The chemical problem here is a mixed surface. Greasy side chains, several of them aromatic, sit among charged ones of both signs, and a loop leaves backbone polar groups open to hydrogen bonding. A binder has to cover the grease without stranding those charges and polar groups. The target is the ribosome association toxin RatA from Nannocystis, and the sequence shown may be only one domain of it. The binder is a 66-residue miniprotein. Every structure and every binding outcome below is computed from models; none is measured.

Target sequence: MTAARVTLSAGSTRWALSAVAAAAIVAASTADAAAEAPKISTKITAKGEVVASVTLAAAPAAVREVLGSAERSHGLSPFTVSAKATPDGSCERVKLKTRGMLSPFELETRRCPTAHGWKETLIASEHFVEYWNEWVVEDTGAGGSTVTFRTRTMPNVAVPEAIIQSETKRVLAKLMHNLSAAVGGG

Starting binder: KLIPLLNAAYLFFFGSAKSEDRFVAFLAEYLAENPEEIEEFEELLDENEDKFAEAFDEADDDDDDD

Backbone model:
Amino acid sequence: MTAARVTLSAGSTRWALSAVAAAAIVAASTADAAAEAPKISTKITAKGEVVASVTLAAAPAAVREVLGSAERSHGLSPFTVSAKATPDGSCERVKLKTRGMLSPFELETRRCPTAHGWKETLIASEHFVEYWNEWVVEDTGAGGSTVTFRTRTMPNVAVPEAIIQSETKRVLAKLMHNLSAAVGGG
Amino acid sequence: KLIPLLNAAYLFFFGSAKSEDRFVAFLAEYLAENPEEIEEFEELLDENEDKFAEAFDEADDDDDDD
Repeated sequence: MTAARVTLSAGSTRWALSAVAAAAIVAASTADAAAEAPKISTKITAKGEVVASVTLAAAPAAVREVLGSAERSHGLSPFTVSAKATPDGSCERVKLKTRGMLSPFELETRRCPTAHGWKETLIASEHFVEYWNEWVVEDTGAGGSTVTFRTRTMPNVAVPEAIIQSETKRVLAKLMHNLSAAVGGG
Repeated sequence: KLIPLLNAAYLFFFGSAKSEDRFVAFLAEYLAENPEEIEEFEELLDENEDKFAEAFDEADDDDDDD
């Protein structure tokens, strides 16, 4: 009944558009030798945090140049409509506009440098009861970087935690892929 | 409330070929547990047909969904 009707109207259009976009992208990139795909790992900790890690050939300074900007680091997420950072002492106050189904929605965070990266915590949101993340950038000892992103993002609606965790893993893998592109070919 | 639910929960179903099916299943379960909101959902569906039709179009870019 009602759920089946909603499914039919939305699904058909989506598949047709995706097939066309994928074919065009593949044709455009075949001339370059296949760059090494970044090895991205993801896991869920005992405390319910989602962690992603990647090892990059780029030096830590190049990675930190990207991640040191709240606006550029949030631009790695497919959900960010806009991010605007203003100084707040040694930290930044970040106003994020995030894609939603019916309309974009806003949240505000505080992003602070740490010894090896940045930590960002929630100041205000109508949509999340918990939202924080941490970037860690470490030298591999061979000139590259190991980059770790850890988060716990909990909405104020009853989405099952297993779904939140699995979908967050997928988003973080995309985030790390975009980071790799930004420092390797950007 | 349906509007915050639709906007925020959407983030947790974006990005895979199966995202629409999972979102519809989640929403069906929510409405079964909150039947008083079904009329509001039907009104939102009528008022926002284009947004519902397009909700997963960008999400189903095969390269972005993997």

On the target, the grease includes F79, M101, L102, F105, F128, V157, V159 and I163. The charges include R99, E167, R170 and K174. The starting binder lays its first helix across much of this: its L5 touches target V157, its L11 sits among F79, T98, F105 and F128, and its N7 hydrogen-bonds to S103 and to the backbone of M101, L102 and S103. Helix 2 adds R22, which pairs with target E167, and helix 3 adds F52 against M101 and L102. This is the first working design.

The first step makes three substitutions, L6F, V24M and F52L. Predicted affinity falls, and the working design stays as it is. In that design, binder L6 (helix 1) and F52 (helix 3) both rest on target M101 and L102, while V24 in helix 2 has no steady contact. The variant's model settles on no reliable pose, so its new contacts can't be read. One side chain grows and another shrinks over the same two target residues, which may upset the fit there.

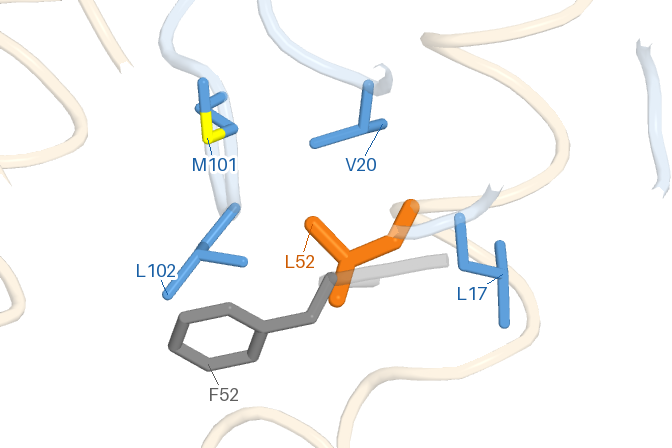
Close-up of F52L, with the old side chain in gray, the new one in orange and target residues L17, V20, M101 and L102 in blue. Dashes in these pictures mark polar contacts in a single prediction; the discussion ignores those that don't recur across predictions.

Next come L11I in helix 1 and E58V in helix 3. Predicted affinity holds about level, so neither is carried forward. I11 keeps its contacts with target F79, F105 and F128 but loses T98. V58 gives up the salt bridge that E58 makes with target R99 and gains no steady contact. The pose shifts, and binder F13 loses V159. Isoleucine is as greasy as leucine, which probably helps position 11 tolerate the swap.

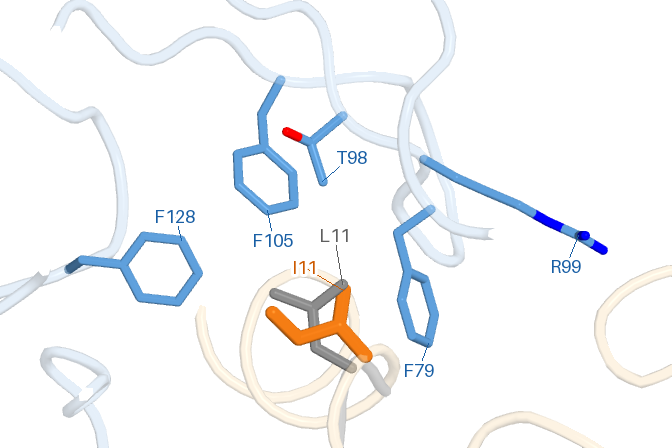
Close-up of L11I, the old binder laid onto the new pose, with target residues F79, T98, R99, F105 and F128.

The following step pairs L5I with F23K, and predicted affinity falls; the working design is unchanged. L5 packs against target V157 from helix 1, and F23 covers target M101 from helix 2. No dependable pose emerges for the variant. L5I is a mild change of shape, whereas F23K puts a charge where an aromatic ring met a greasy methionine, a likely handicap, though the pair can't be separated.

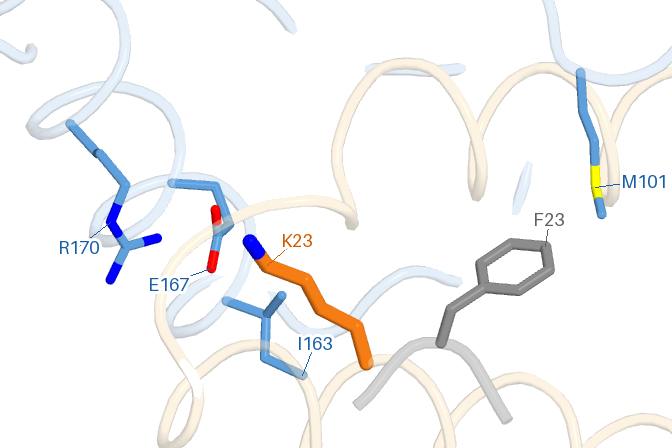
Close-up of F23K, the variant laid onto the earlier design's pose, with target residues M101, I163, E167 and R170.

L5F, N7A and D64Y are tried together. The model expects weaker binding, and all three are dropped. D64, in the tail, has no steady target contact, and L5 has the V157 contact already described. N7 is the polar anchor of helix 1, also touching target G100 and F105. Alanine cannot make the side-chain hydrogen bonds that asparagine makes to the 101–103 loop, which may be the main cost, but the uncertain pose leaves that unproven.

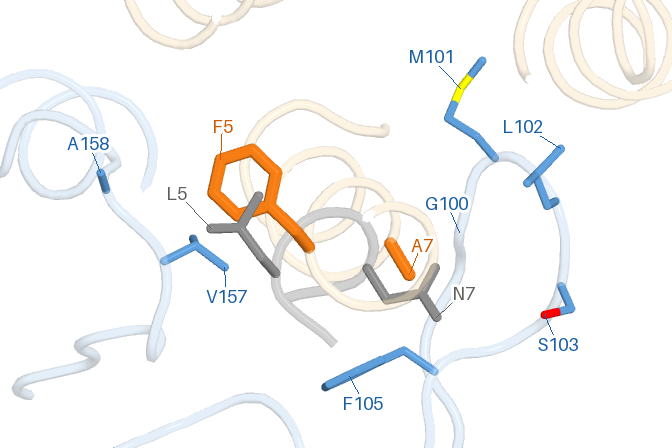
Close-up of N7A and L5F, with target residues G100, M101, L102, S103, F105, V157 and A158.

Position 7 changes again in N7Q, alongside R22I and E54W. Predicted affinity falls, and the working design stands. R22I removes the positive charge that pairs with target E167, although R22 also lies near the like-charged R170. E54 has only a marginal contact with target R99. Again the pose can't be trusted. Glutamine keeps asparagine's amide but is longer, so it may not fit the same set of hydrogen bonds.

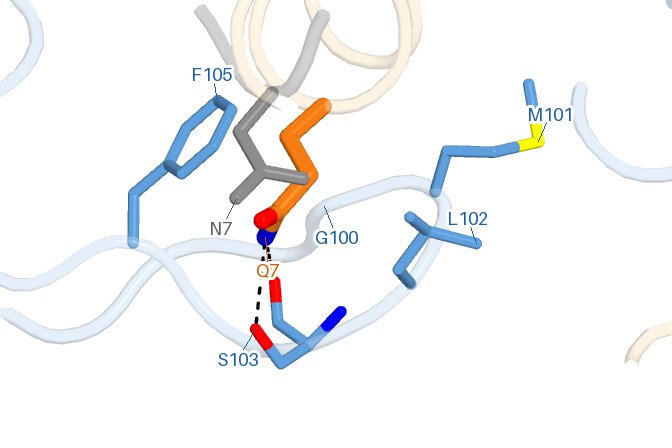
Close-up of N7Q, with target residues G100, M101, L102, S103 and F105.

Now L11D, F14Y and F52P go in together, and the computed affinity drops; none is kept. L11 is the leucine set among F79, T98, F105 and F128 of the target, F14 lies in the loop after helix 1 against F79 and R99, and F52 covers M101 and L102. No firm pose is found for the variant. An acid at position 11 would put a charge among greasy neighbors, a plausible reason for the fall, though F52P also places a proline within a helix.

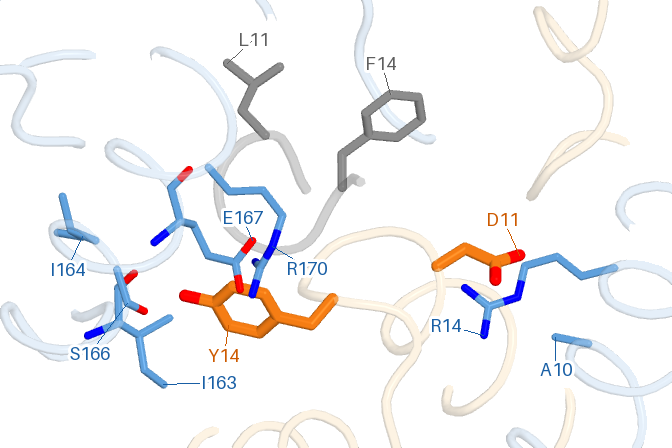
Close-up of L11D and F14Y, the variant laid onto the earlier design's pose, with target residues A10, R14, I163, I164, S166, E167 and R170.

The next set is A9E, F13I and D65E. Predicted affinity falls, and the working design remains. A9 makes only slight contact with target V157 and V159, F13 packs against V159 and I163, and D65 in the tail has no steady contact. The model gives no clear pose. A9E brings bulk and charge close to two valines, and that may hurt, but F13I also trades away an aromatic ring, so the blame stays shared.

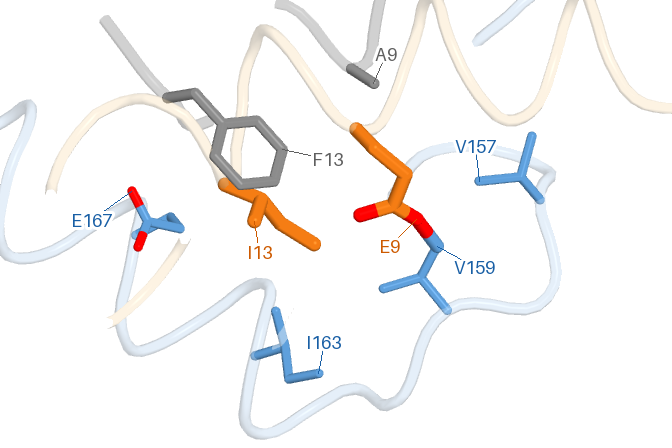
Close-up of F13I and A9E, with target residues V157, V159, I163 and E167.

Two tyrosines enter helix 3 through F56Y and D60Y. Predicted affinity falls, and both are set aside. Neither F56 nor D60 has a steady contact with the target in the working design, and the variant's pose is unreliable. The contacts therefore don't explain this result.

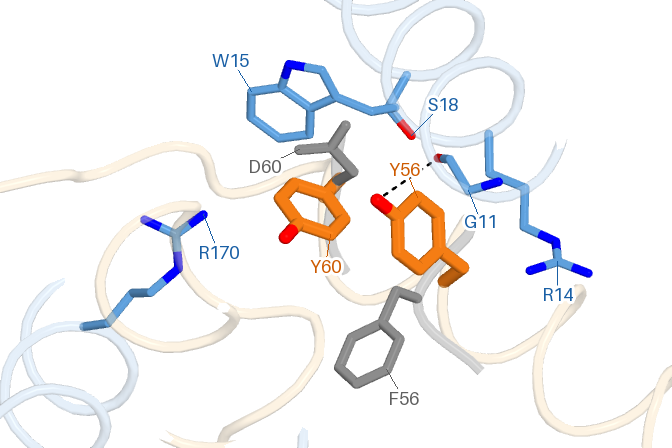
Close-up of D60Y and F56Y, with target residues G11, R14, W15, S18 and R170.

A8V is made alone, in helix 1. Predicted affinity rises, and V8 is carried forward. A8 touches target H127; V8 touches H127 and F105. The pose shifts, and binder L11 loses its contact with target F128. The likely gain is the extra greasy bulk of valine, which can cover more than alanine's single methyl. With no other substitution present, the predicted improvement belongs to this one.

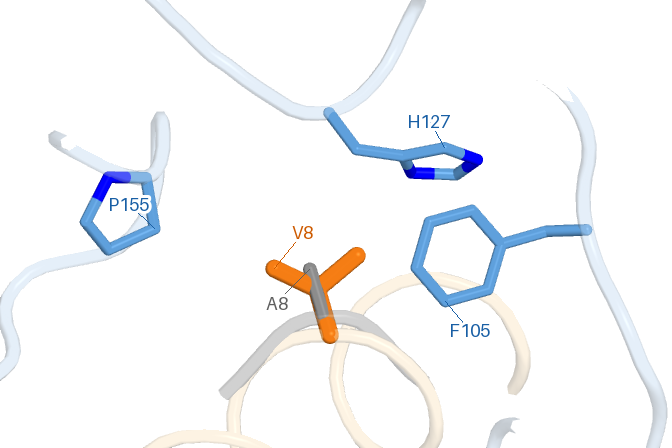
Close-up of A8V, with target residues F105, H127 and P155.

Onto V8 go F14A, in the loop after helix 1, and A59F, in helix 3. Predicted affinity rises, and both join the working design. After the last shift, F14 touches only F79 of the target, and A14 keeps that contact. A59 had no steady contact, while F59 packs against P78 and F79. Elsewhere, binder V8 gains F128, Y10 gains F79 and F13 gains E167. F59 may bring the aromatic surface near F79 that position 14 gives up, but the two changes aren't tested apart.

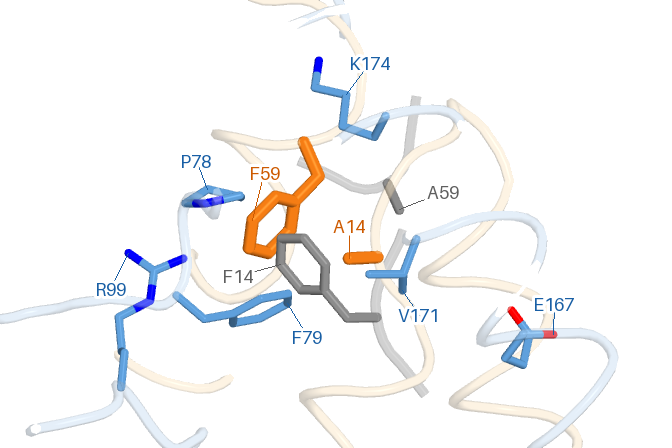
Close-up of F14A and A59F, with target residues P78, F79, R99, E167, V171 and K174.

Position 14 changes again, now as A14D, together with E58L. Predicted affinity rises, and both are kept. A14 touched target F79; D14 instead packs against V171 and K174 and forms a salt bridge with K174, as opposite charges allow. E58 loses its salt bridge with target R99, and L58 packs on R99 and F79. In the shifted pose, binder F26 gains I163, L27 gains L8 and A32 gains V6, while F59 loses F79. Which substitution matters more is unresolved.

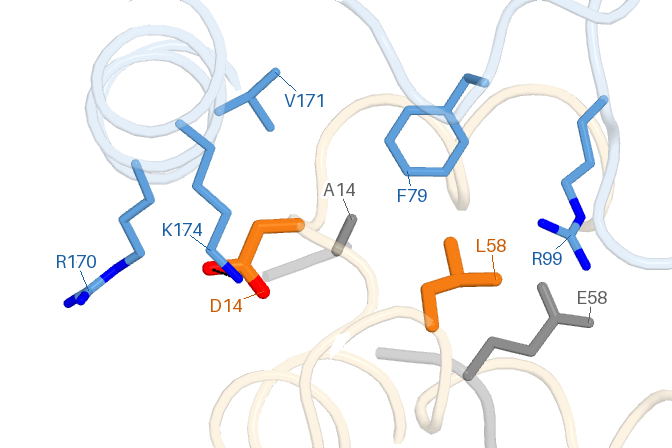
Close-up of A14D and E58L, with target residues F79, R99, R170, V171 and K174.

The next step combines P4K, D14A and D62L. Predicted affinity rises once more, and all three are carried forward, so position 14 is alanine again. D14 gives up its K174 salt bridge, and A14 returns to target F79. P4 made little contact with V157; the side chain of K4 hydrogen-bonds to the backbone of target E126 and packs on H127 and V157. L62, in the tail, only grazes P78 and K174. Binder S19 gains a hydrogen bond to E167, F12 gains F128 and F56 gains M101, while N7 loses L102, V8 loses F128 and Y10 loses R99. Lysine's long, polar-tipped chain may account for some of the gain.

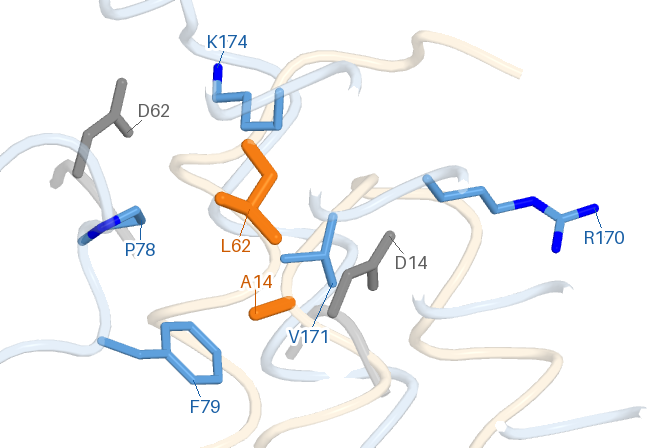
Close-up of D14A and D62L, with target residues P78, F79, R170, V171 and K174.

D46P, E47K and K51S all fall in helix 3. Predicted affinity falls sharply, and the working design is kept. Positions 46 and 47 have no steady target contact before or after, and S51 still packs against L102 as K51 did. Y10 gains R99 and L11 gains F105, while A14 trades F79 for R170, S19 loses its hydrogen bond to E167 and L58 loses F79. These changes don't clearly explain so large a drop; a proline inside the helix may disturb it.

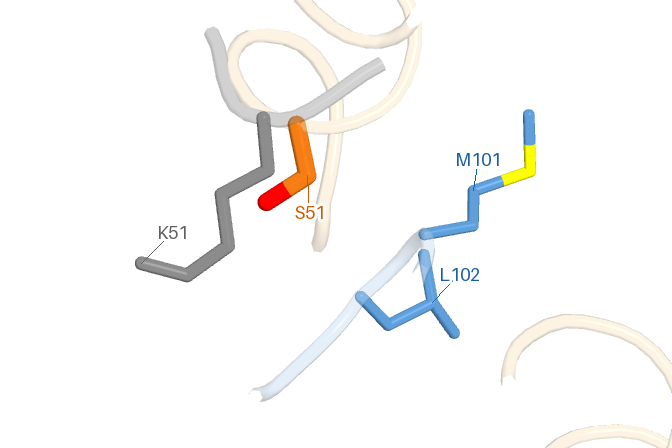
Close-up of K51S, with target residues M101 and L102.

I3K in helix 1 is joined by N48I in helix 3. Predicted affinity falls sharply, and neither is adopted. I3 barely met target L102, and K3 packs on it more fully. N48 packs on L102, whereas I48 moves to M101. Binder K4 loses H127 and V157, and L6 loses L102, despite gains by N7 (a backbone-to-backbone hydrogen bond with M101), Y10 (R99) and L11 (F105). The loss of K4's packing may contribute.

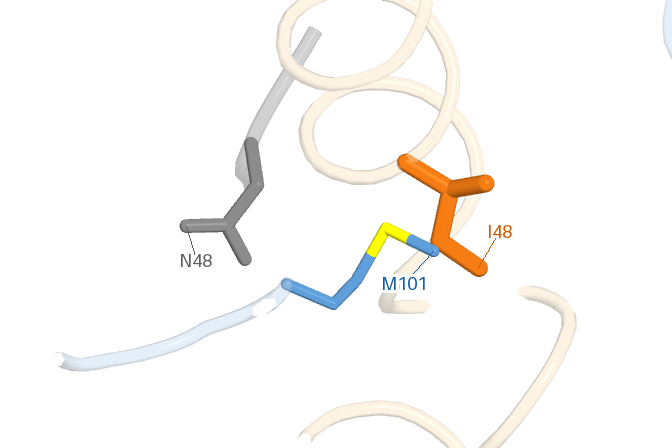
Close-up of N48I, the old binder laid onto the new pose, with target residue M101.

I3K returns, this time with D57K in helix 3. Predicted affinity stays about level, and the working design doesn't change. K3 again packs on target L102, and L6 again loses it. K4 gains a hydrogen bond to N156 and L58 gains R99, while position 57 has no steady contact with either residue. Gains and losses may roughly cancel. Since I3K is tolerated here, suspicion for the previous drop leans toward N48I, unless D57K is offsetting a cost.

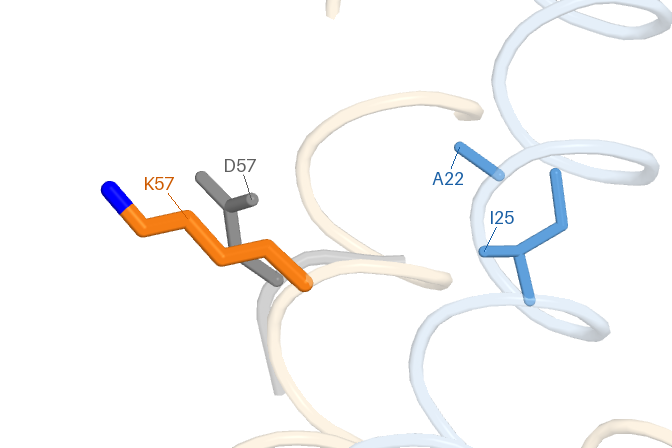
Close-up of D57K, with target residues A22 and I25.

The best design is therefore the one built at the P4K, D14A and D62L step. It differs from the start by P4K, A8V, F14A, E58L, A59F and D62L, and its predicted affinity is far higher than the starting binder's.

Final binder: KLIKLLNVAYLFFAGSAKSEDRFVAFLAEYLAENPEEIEEFEELLDENEDKFAEAFDLFDDLDDDD

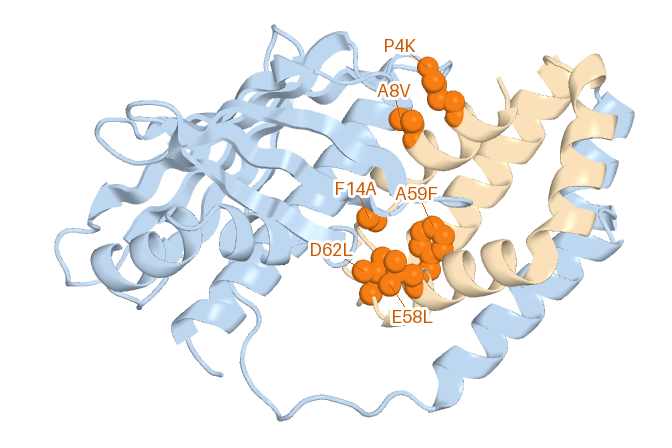
The whole final complex, with the target in pale blue, the binder in pale orange and the side chains that differ from the start as orange spheres.

What does this target want? The predictions favor a greasy first helix with one polar anchor. L5, L6, L11, F12 and F13 cover the target's greasy residues. Position 11 accepts isoleucine, but the set containing aspartate there does worse. N7 looks worth keeping, since the sets with alanine and with glutamine both fall, though always in company. Valine at position 8 is the clearest lesson, because it was tested alone. Lysine at position 4 suits the E126 backbone and its surroundings, with its share of the gain unproven.

In helix 2, the models favor keeping F23 over M101 and R22 beside E167, again on evidence from combined changes. In helix 3, F52 and N48 serve M101 and L102, and N48I is a suspect rather than a proven fault. Greasy side chains at 58 and 59 go with gains near F79, P78 and R99, yet valine at 58, paired with L11I, brought none. Position 14 needs no aromatic ring: alanine and aspartate each appear in improved designs, depending on their partners. In the final tail, D63 and D66 pair with K174 and R170, a reason to keep some acid there.

The things to avoid, as far as these predictions go, are charges set into the greasy contacts, loss of the N7 anchor and prolines within helix 3. Each of those warnings rests on substitutions made together, so each deserves a test of its own.